Side-chain edits in a minibinder against a DUF7684 domain

Our starting design is a 63-residue minibinder that rests its strands and helix against a DUF7684 domain-containing protein from Burkholderiales. Structures and outcomes alike are computed, not measured, with each effect drawn from a comparison of modelled interfaces.

Target: MGNQVDSTSEVVYLCLNPESELPQLSLGSFRAIVVIELEVSALWQNTVSDWLVSSGCLQMMAWGLGSSSWDDSVDWANISQFDHGDIPDESFVLTSWHEDQSLQEVMHFCKHFADHPFADLRSTLLLHIAHEPREEGICRLYSDA

Starting design: DRKYKSQIYADSEIDEDGETVYNVNITVIDLKTGEVDRYVIQLDTLEDAQLLKFLVSRFVRSQ

Modelled complex:
């Protein structure tokens, strides 16, 4: 007796700020929690959002500072990928923002409910927008959610 | 110019009979007035909830 039902097999933590270079990701189709602890320019926010969708993000959950604007930015990035034309079901990015929930609640949602009916989301990105990384704390919080 | 913004997400709860039920939570914000309306649709399976969330998200984004 040991199998726990698990919708993903890989969790990656990354901390970014406007001075960061955006790394190349090899996650396939993935879901992301954007943990926002830093206010950033619209230009950089849009750059990160474009990078997310082009890297394979198909579900993004925003928590923290300006979460609603991150939701808008990722929606726009997905629309722009297809020149404002029809977005195929398997490429449609689901987005949400979470103002009245704790980070633990968002992580629980991600772990157990953040799936995509037209794509297999194999990985989870914990994208931390901050000057200081908190990898151990954030990864532990996700593991315990 | 967008007239509305929406958020759709799914979660679950345990009903009075101990069974898992799934909620699709829909929040609609009128961008001119700031008025917020909230809706919850309850479904019996995770697959149905995820599909409803997806379909509503597509329709709202096209508005």
């Amino acid at each position: 007796m040991g199998n726990q039902v698990d919708s993903t097999s890989e969790v990656v933590y990354l901390c970014l700020n406007p001075e960061s270079e955006l790394p190349q990701l090899s996650l396939g189709s993935f879901r992301a929690i954007v943990v926002i602890e830093l206010e950033v320019s619209a230009l950089w926010q849009n750059t990160v959002s474009d990078w997310l969708v082009s890297s394979g993000c198909l579900q993004m959950m925003a928590w923290g500072l300006g979460s609603s604007s991150w939701d808008d930015s990722v929606d726009w990035a997905n629309i722009s990928q297809f020149d404002h034309g029809d977005i195929p079901d398997e490429s449609f990015v689901l987005t949400s923002w979470h103002e009245d929930q704790s980070l633990q609640e968002v992580m629980h949602f991600c772990k157990h409910f953040a799936d995509h009916p037209f794509a297999d989301l194999r990985s989870t990105l914990l994208l931390h927008i901050a000057h200081e990384p908190r990898e151990e704390g954030i990864c532990r919080l996700y593991s315990d959610a | 110019d967008r007239k509305y913004k929406s958020q759709i997400y799914a979660d679950s709860e345990i009903d009075e009979d101990g069974e898992t039920v799934y909620n699709v939570n829909i929040t609609v914000i009128d961008l001119k007035t700031g008025e917020v309306d909230r809706y919850v649709i309850q479904l019996d399976t995770l697959e149905d909830a995820q599909l409803l969330k997806f379909l509503v998200s597509r329709f709202v984004r096209s508005q």

The binder's strands meet target Trp97, Phe109 and Phe113, while its helix lies across target Phe92, Leu94, Pro117 and Phe118. Several of its basic side chains pair with target aspartates. Each design is compared with its parent, the best design up to that point.

1. Take p.Arg58Phe, in the binder's helix. Arg58 forms salt bridges with target Asp86 and Asp89, hydrogen-bonds to the Ile87 backbone and leans on Phe92. Would dropping this edit mean missing a better predicted binder?

Prediction: No, drop it; expected binding falls sharply. The design has no reliable placement on the target, so its contacts cannot be read. A plausible cause is that phenylalanine offers this loop neither a charge nor a hydrogen bond.

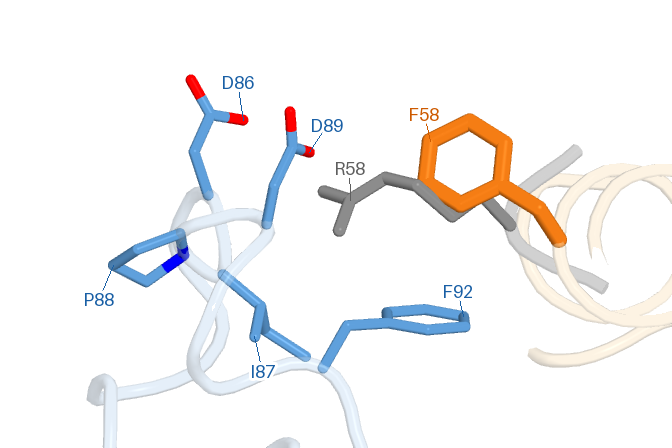
The p.Arg58Phe site with target Asp86, Ile87, Asp89 and Phe92, showing the old side chain in gray, the new in orange and the target's residues in blue. Each close-up shows one of several predicted models, with close polar atoms joined by dashes; the text follows the consensus of the predictions, so the two can differ.

2. On the binder's first strand, Gln7 rests against target Trp97 and hydrogen-bonds to its backbone. Does p.Gln7Asn compromise predicted binding relative to the parent?

Prediction: No, it is a large improvement, and this design becomes the parent. Asn7 keeps both interactions and adds target Ser96, while binder Tyr9 now reaches target His98. The shorter amide may let the strand settle more snugly without giving up its hydrogen bond.

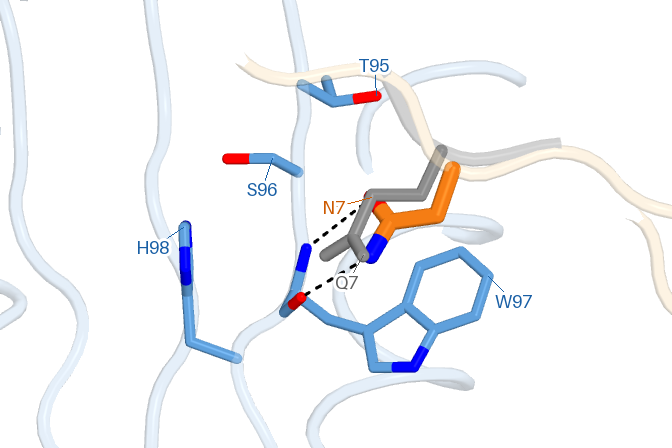
The p.Gln7Asn site beside target Thr95, Ser96, Trp97 and His98.

3. Phe54, on the binder's helix, nestles among target Asp89, Phe92, Leu94, His116, Pro117 and Phe118. Which label fits p.Phe54Leu: beneficial, detrimental or neutral?

Prediction: Detrimental, so the parent stands. Leucine keeps the hydrophobic neighbours but loses target Asp89 and His116. Binder Arg2 gains a salt bridge to target Asp75, which apparently cannot make up for a less completely filled site.

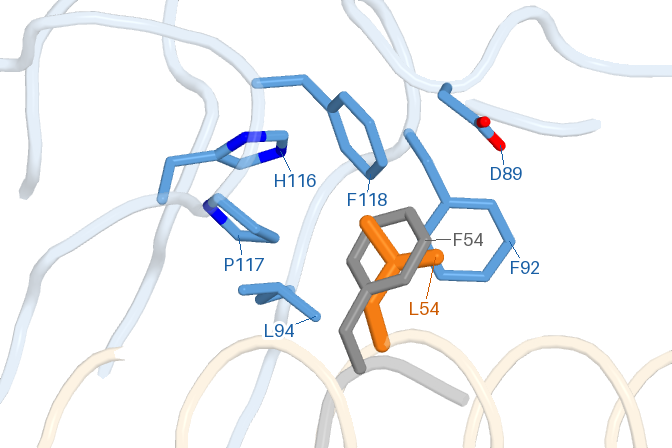
The p.Phe54Leu site among target Asp89, Phe92, Leu94, His116, Pro117 and Phe118.

4. Ser12, on the binder's first strand, touches target Phe113. Does p.Ser12Val undermine what the parent does well?

Prediction: No, it keeps pace, though it is not carried forward. Valine meets the same ring and nothing new, so extra hydrophobicity here seems to buy little.

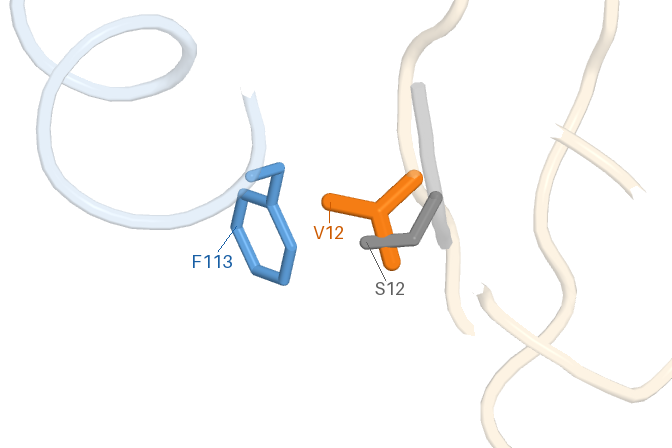
The p.Ser12Val site next to target Phe113.

5. Nearby, binder Ala10 only grazes target Phe109 and Phe113. If we set p.Ala10Ile aside, do we miss a better predicted binder?

Prediction: Yes, keep it; modelled binding improves, and this is the new parent. Ile10 sits against target Phe113, probably filling space that alanine leaves open, and its branched shape suits a strand. Elsewhere, binder Arg2 gains target Asp75 and Trp76, binder Lys53 hydrogen-bonds to target Gln59, and binder Tyr9 leaves target His98.

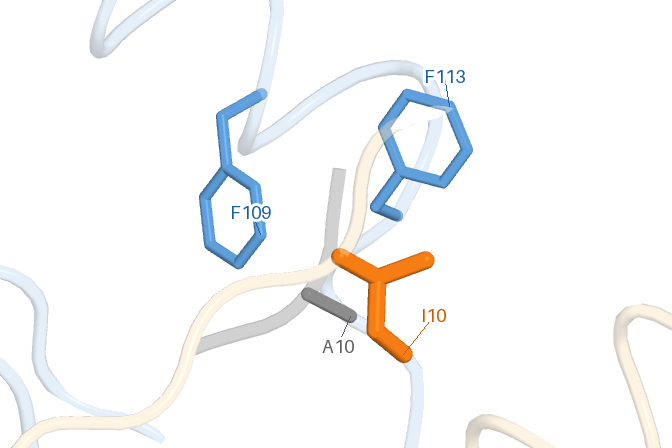
The p.Ala10Ile site with target Phe109 and Phe113.

6. From the binder's helix, Gln50 hydrogen-bonds to the backbone of target Phe113. Does p.Gln50Phe compromise predicted binding?

Prediction: Yes, it does, and Gln50 stays. The ring lies against target Phe113, Ala114 and Asp115 but cannot make that bond. Binder Tyr9 and Lys53 gain contacts, while binder Asn7 loses target Ser96 and binder Ile10 loses target Phe113. Added bulk appears to be a poor trade for a well-placed polar group.

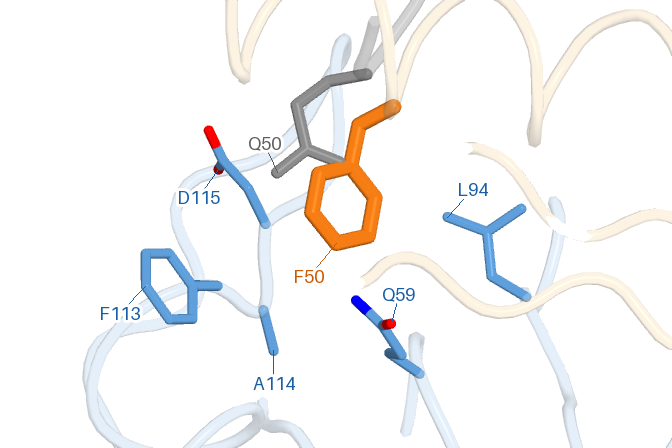
The p.Gln50Phe site near target Phe113, Ala114 and Asp115.

7. With Ile10 in the parent, binder Phe54 still occupies its site between target Phe92 and Phe118. In this setting, is p.Phe54Leu beneficial, detrimental or neutral?

Prediction: Detrimental again, and the parent is unchanged. Leucine once more misses target Asp89 and His116. Binder Lys53 picks up target Leu94, and binder Leu46 loses target Phe113. The same outcome in two backgrounds suggests that the site prefers the reach and flat face of a ring.

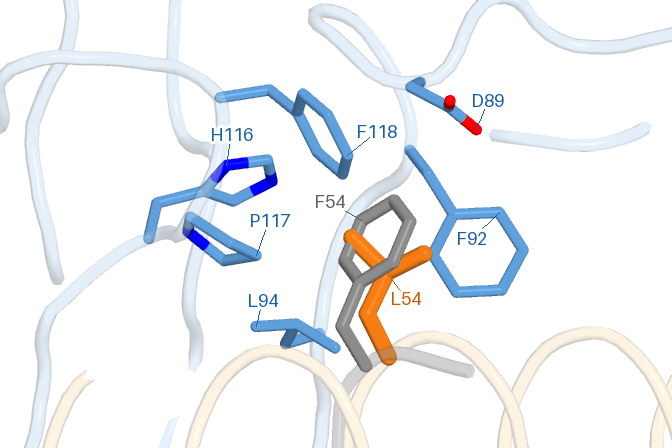
The p.Phe54Leu site with target Asp89, Phe92, Leu94, His116, Pro117 and Phe118.

8. Now pair p.Leu51Tyr with p.Arg61Tyr, both in the binder's helix. Leu51 touches target Phe118. Arg61 lies along target Asp75, Ile79 and Phe92, with a salt bridge to Asp75 and hydrogen bonds to Asn78 and the Val93 backbone. Does the pair undermine the parent's fit?

Prediction: Yes, severely, and neither edit is kept. Tyr51 meets target Pro117 and Phe118, while Tyr61 meets target Ile79, Ile87 and Phe92 without arginine's polar bonds. Binder Arg2 also loses target Trp76. Bulky rings or missing bonds could be responsible, and we cannot blame either edit alone.

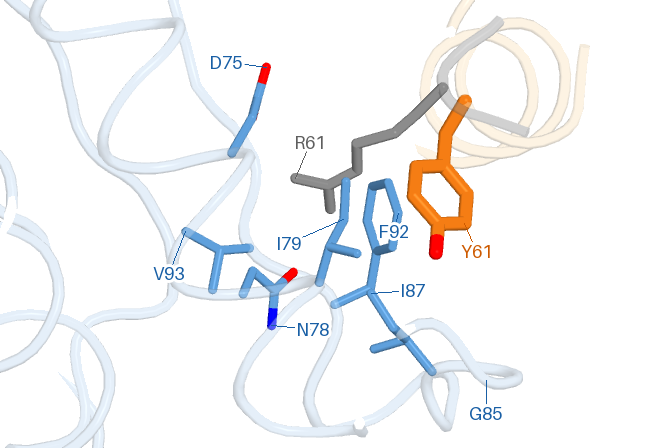
The p.Arg61Tyr site among target Asp75, Asn78, Ile79, Ile87 and Phe92.

9. Ser6 on the binder's first strand skims target Trp97, and Lys53 on its helix hydrogen-bonds to target Gln59. Would discarding p.Ser6Val with p.Lys53Ala cost us a better predicted binder?

Prediction: No, expected binding is about the same, so the parent stays. Val6 still skims target Trp97, and Ala53 gives up the bond and just brushes target Leu94. Binder Arg2 exchanges target Trp76 for Asp72, while binder Lys5 and Ile10 gain target Asp71 and Phe109, respectively. The lost bond may be worth little, or these shifts may offset it.

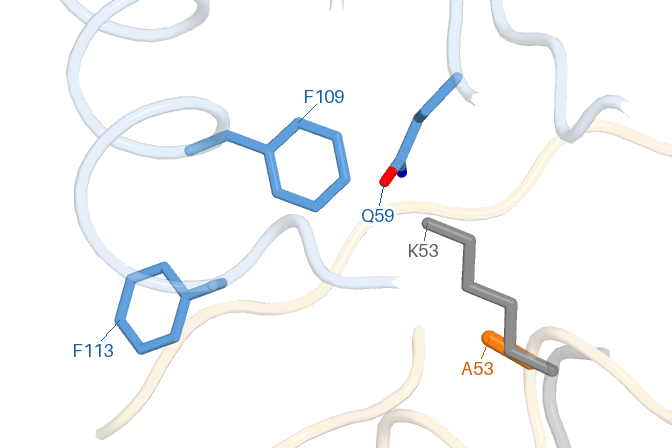
The p.Lys53Ala site with target Gln59, Phe109 and Phe113.

10. Arg2, in a binder loop, forms a salt bridge with target Asp75 and touches Trp76. Tyr22, on the binder's second strand, rests on target Phe113. Do p.Arg2His and p.Tyr22Thr together compromise predicted binding?

Prediction: Yes, and both are left behind. His2 keeps only target Trp76, and Thr22 makes no lasting contact. The design sheds both a charge pair and an aromatic contact, and either loss could explain the decline.

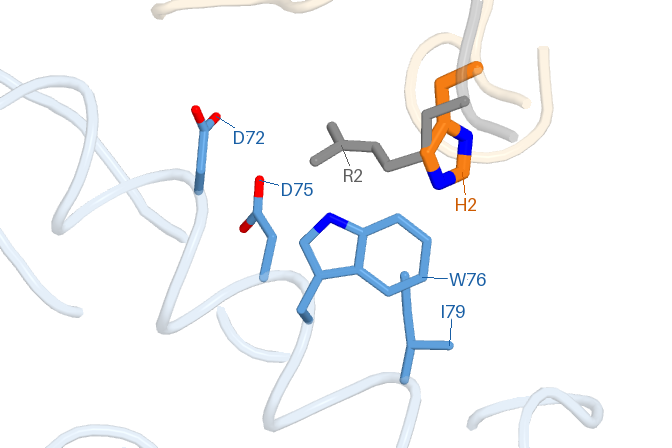
The p.Arg2His site beside target Asp72, Asp75, Trp76 and Ile79.

11. Tyr9, on the binder's first strand, touches target Phe109, and binder Arg61 holds its polar links to target Asp75, Asn78 and Val93. How would you label p.Tyr9Leu with p.Arg61Leu: beneficial, detrimental or neutral?

Prediction: Beneficial, and both edits enter the parent. Leu9 only brushes target Ser96, His98, Gln101 and Phe109. Leu61 loses the polar links but still lies against target Asp75, Ile79 and Phe92. Perhaps a compact, helix-friendly side chain covers this partly hydrophobic patch without the cost of burying a charge. The contacts alone do not explain the gain, however, and neither edit is tested alone.

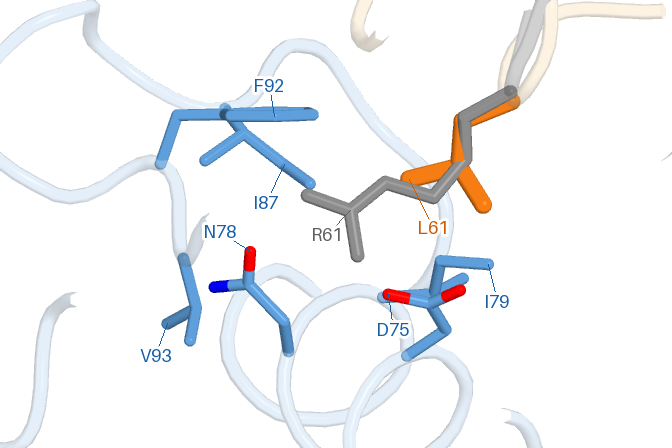
The p.Arg61Leu site with target Asp75, Asn78, Ile79, Phe92 and Val93.

12. Binder Leu9 now has just those glancing contacts around target His98 and Phe109. Does p.Leu9Ser undermine the parent?

Prediction: No, it holds level, and Leu9 remains. Serine has no persistent target contact, which suggests that this side chain contributes little to the interface.

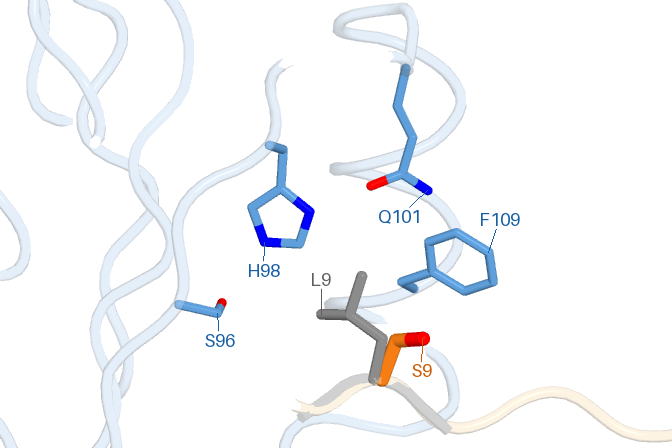
The p.Leu9Ser site near target Ser96, His98, Gln101 and Phe109.

13. Binder Asn7 touches target Ser96 and bonds to the Trp97 backbone, while binder Phe54 fills the site lined by target Phe92, Leu94 and Phe118. Suppose we pass over p.Asn7Leu with p.Phe54Lys. Do we miss a better predicted binder?

Prediction: No, drop the pair; computed binding is far worse. No trustworthy arrangement of the complex emerges, so we can only reason from chemistry. Leucine's side chain cannot hydrogen-bond, and lysine would bring a charge into a largely hydrophobic site. Either or both may be at fault.

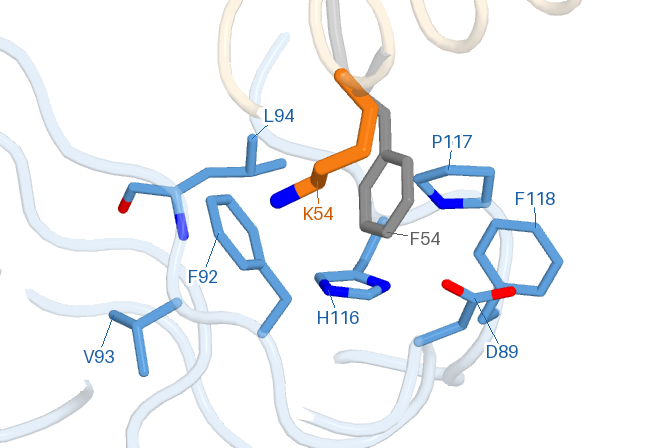
The p.Phe54Lys site, laid onto the parent's pose, with target Phe92, Leu94, Pro117 and Phe118.

14. Binder Arg2 pairs with target Asp72 and Asp75 and touches Trp76. Lys5, on the binder's first strand, pairs with target Asp71 and Asp72, hydrogen-bonds to Ser68 and lies against Trp97. Does p.Arg2Leu with p.Lys5Phe compromise predicted binding?

Prediction: Yes, greatly, so the parent stands. Leu2 touches target Trp76 and Ile79, and Phe5 touches target Asp71, Asp72 and Trp97, but the salt bridges and hydrogen bonds are gone. Binder Ser12 also loses target Phe113. The likely lesson is that covering acidic groups is no substitute for giving them partners.

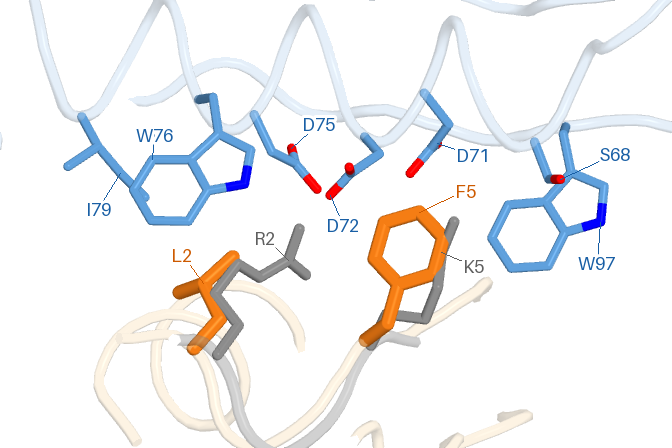
The p.Arg2Leu and p.Lys5Phe sites with target Ser68, Asp71, Asp72, Asp75, Trp76 and Trp97.

15. In the present parent, binder Arg58 bonds to the backbone of target Ile87, pairs with Asp89 and leans on Phe92. Is p.Arg58Tyr beneficial, detrimental or neutral?

Prediction: Neutral, and Arg58 is retained. Tyrosine loses the salt bridge but keeps the backbone bond and rests on target Ile87 and Phe92. Recall that phenylalanine, which lacks the hydroxyl, fares far worse. That points to the hydrogen bond mattering more than the charge, although the two edits have different parents.

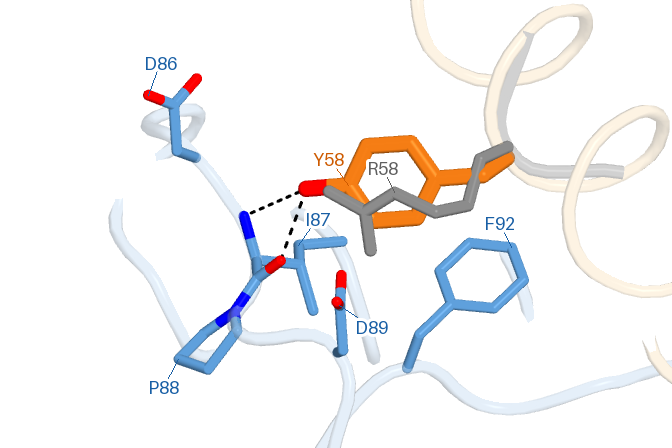
The p.Arg58Tyr site beside target Asp86, Ile87, Asp89 and Phe92.

16. Binder Ile10 sits against target Phe113. Does trimming it with p.Ile10Val undermine the parent's fit?

Prediction: No, it keeps pace without replacing the parent. Valine still reaches target Phe113, while binder Leu9 gains target His98 and binder Gln50 gains target Asp115. Either branched side chain seems large enough for the job.

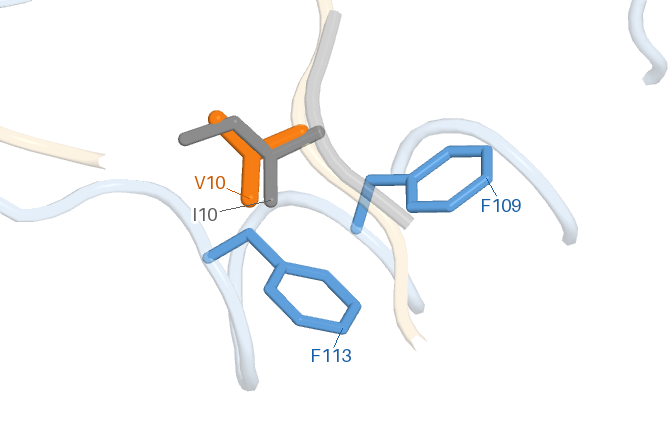
The p.Ile10Val site with target Phe109 and Phe113.

17. Glu19, on the binder's second strand, has no regular partner on the target. Would leaving out p.Glu19Lys mean missing a better predicted binder?

Prediction: No, modelled binding is about the same, and Glu19 stays. Lysine finds no partner either, so the reversed charge is presumably too far from the target's aspartates to matter.

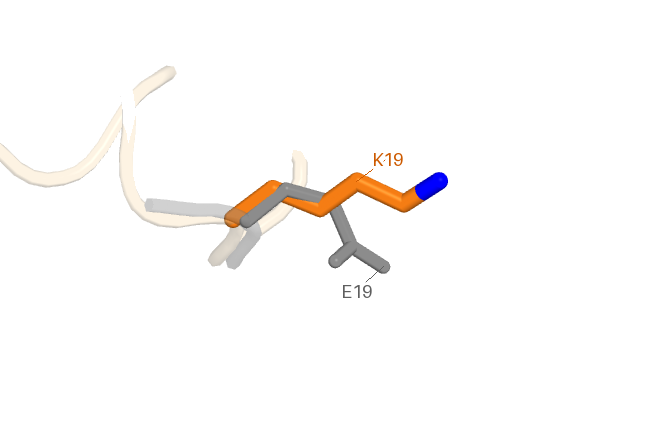
The p.Glu19Lys site, with no target residue near enough to draw.

18. Back on the binder's helix, Lys53 hydrogen-bonds to target Gln59. Does p.Lys53Met compromise predicted binding?

Prediction: No, it matches the parent, which we keep. Methionine trades the bond for contact with target Leu94. Binder Leu51 adds target Pro117, and binder Arg58 adds a salt bridge to target Asp86. As with alanine here, the bond to target Gln59 looks dispensable.

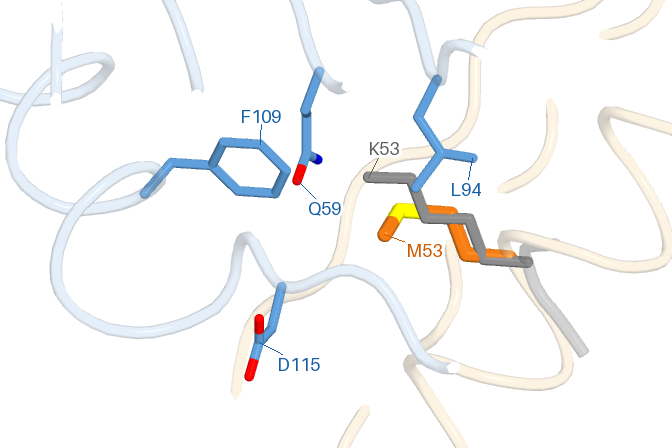
The p.Lys53Met site among target Gln59, Leu94, Phe109 and Asp115.

The best overall is design 11, carrying p.Gln7Asn, p.Tyr9Leu, p.Ala10Ile and p.Arg61Leu. It is predicted to bind far better than the start, and its interface is modelled with confidence.

Final design: DRKYKSNILIDSEIDEDGETVYNVNITVIDLKTGEVDRYVIQLDTLEDAQLLKFLVSRFVLSQ

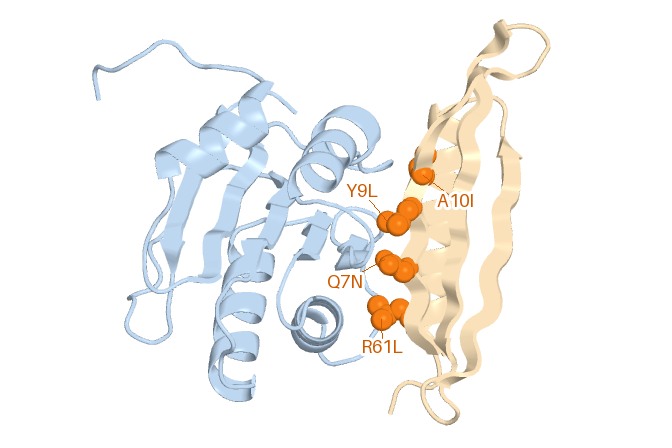
The whole final complex, with the target in pale blue, the binder in pale orange and the side chains that differ from the start as orange spheres.

So what does this target want from a binder? On the binder's first strand, the predictions favor a short amide at position 7, bonded to the backbone of target Trp97, and isoleucine or valine at 10, against target Phe113. On its helix, they favor phenylalanine at 54 and side chains that hydrogen-bond to the target's backbone: glutamine at 50, and arginine or tyrosine at 58.

With less certainty, because the evidence comes from paired edits, they favor basic residues at binder positions 2 and 5 facing the target's acidic helix, tyrosine at 22, and leucine at 51 and 61. Binder positions 6, 9, 12, 19 and 53 appear to tolerate the substitutions tried.

The predictions argue against shrinking the ring at 54, placing tyrosines at both 51 and 61, or making both 2 and 5 hydrophobic. They also disfavor phenylalanine at 50 or 58, where the target's backbone appears to want a hydrogen-bonding partner.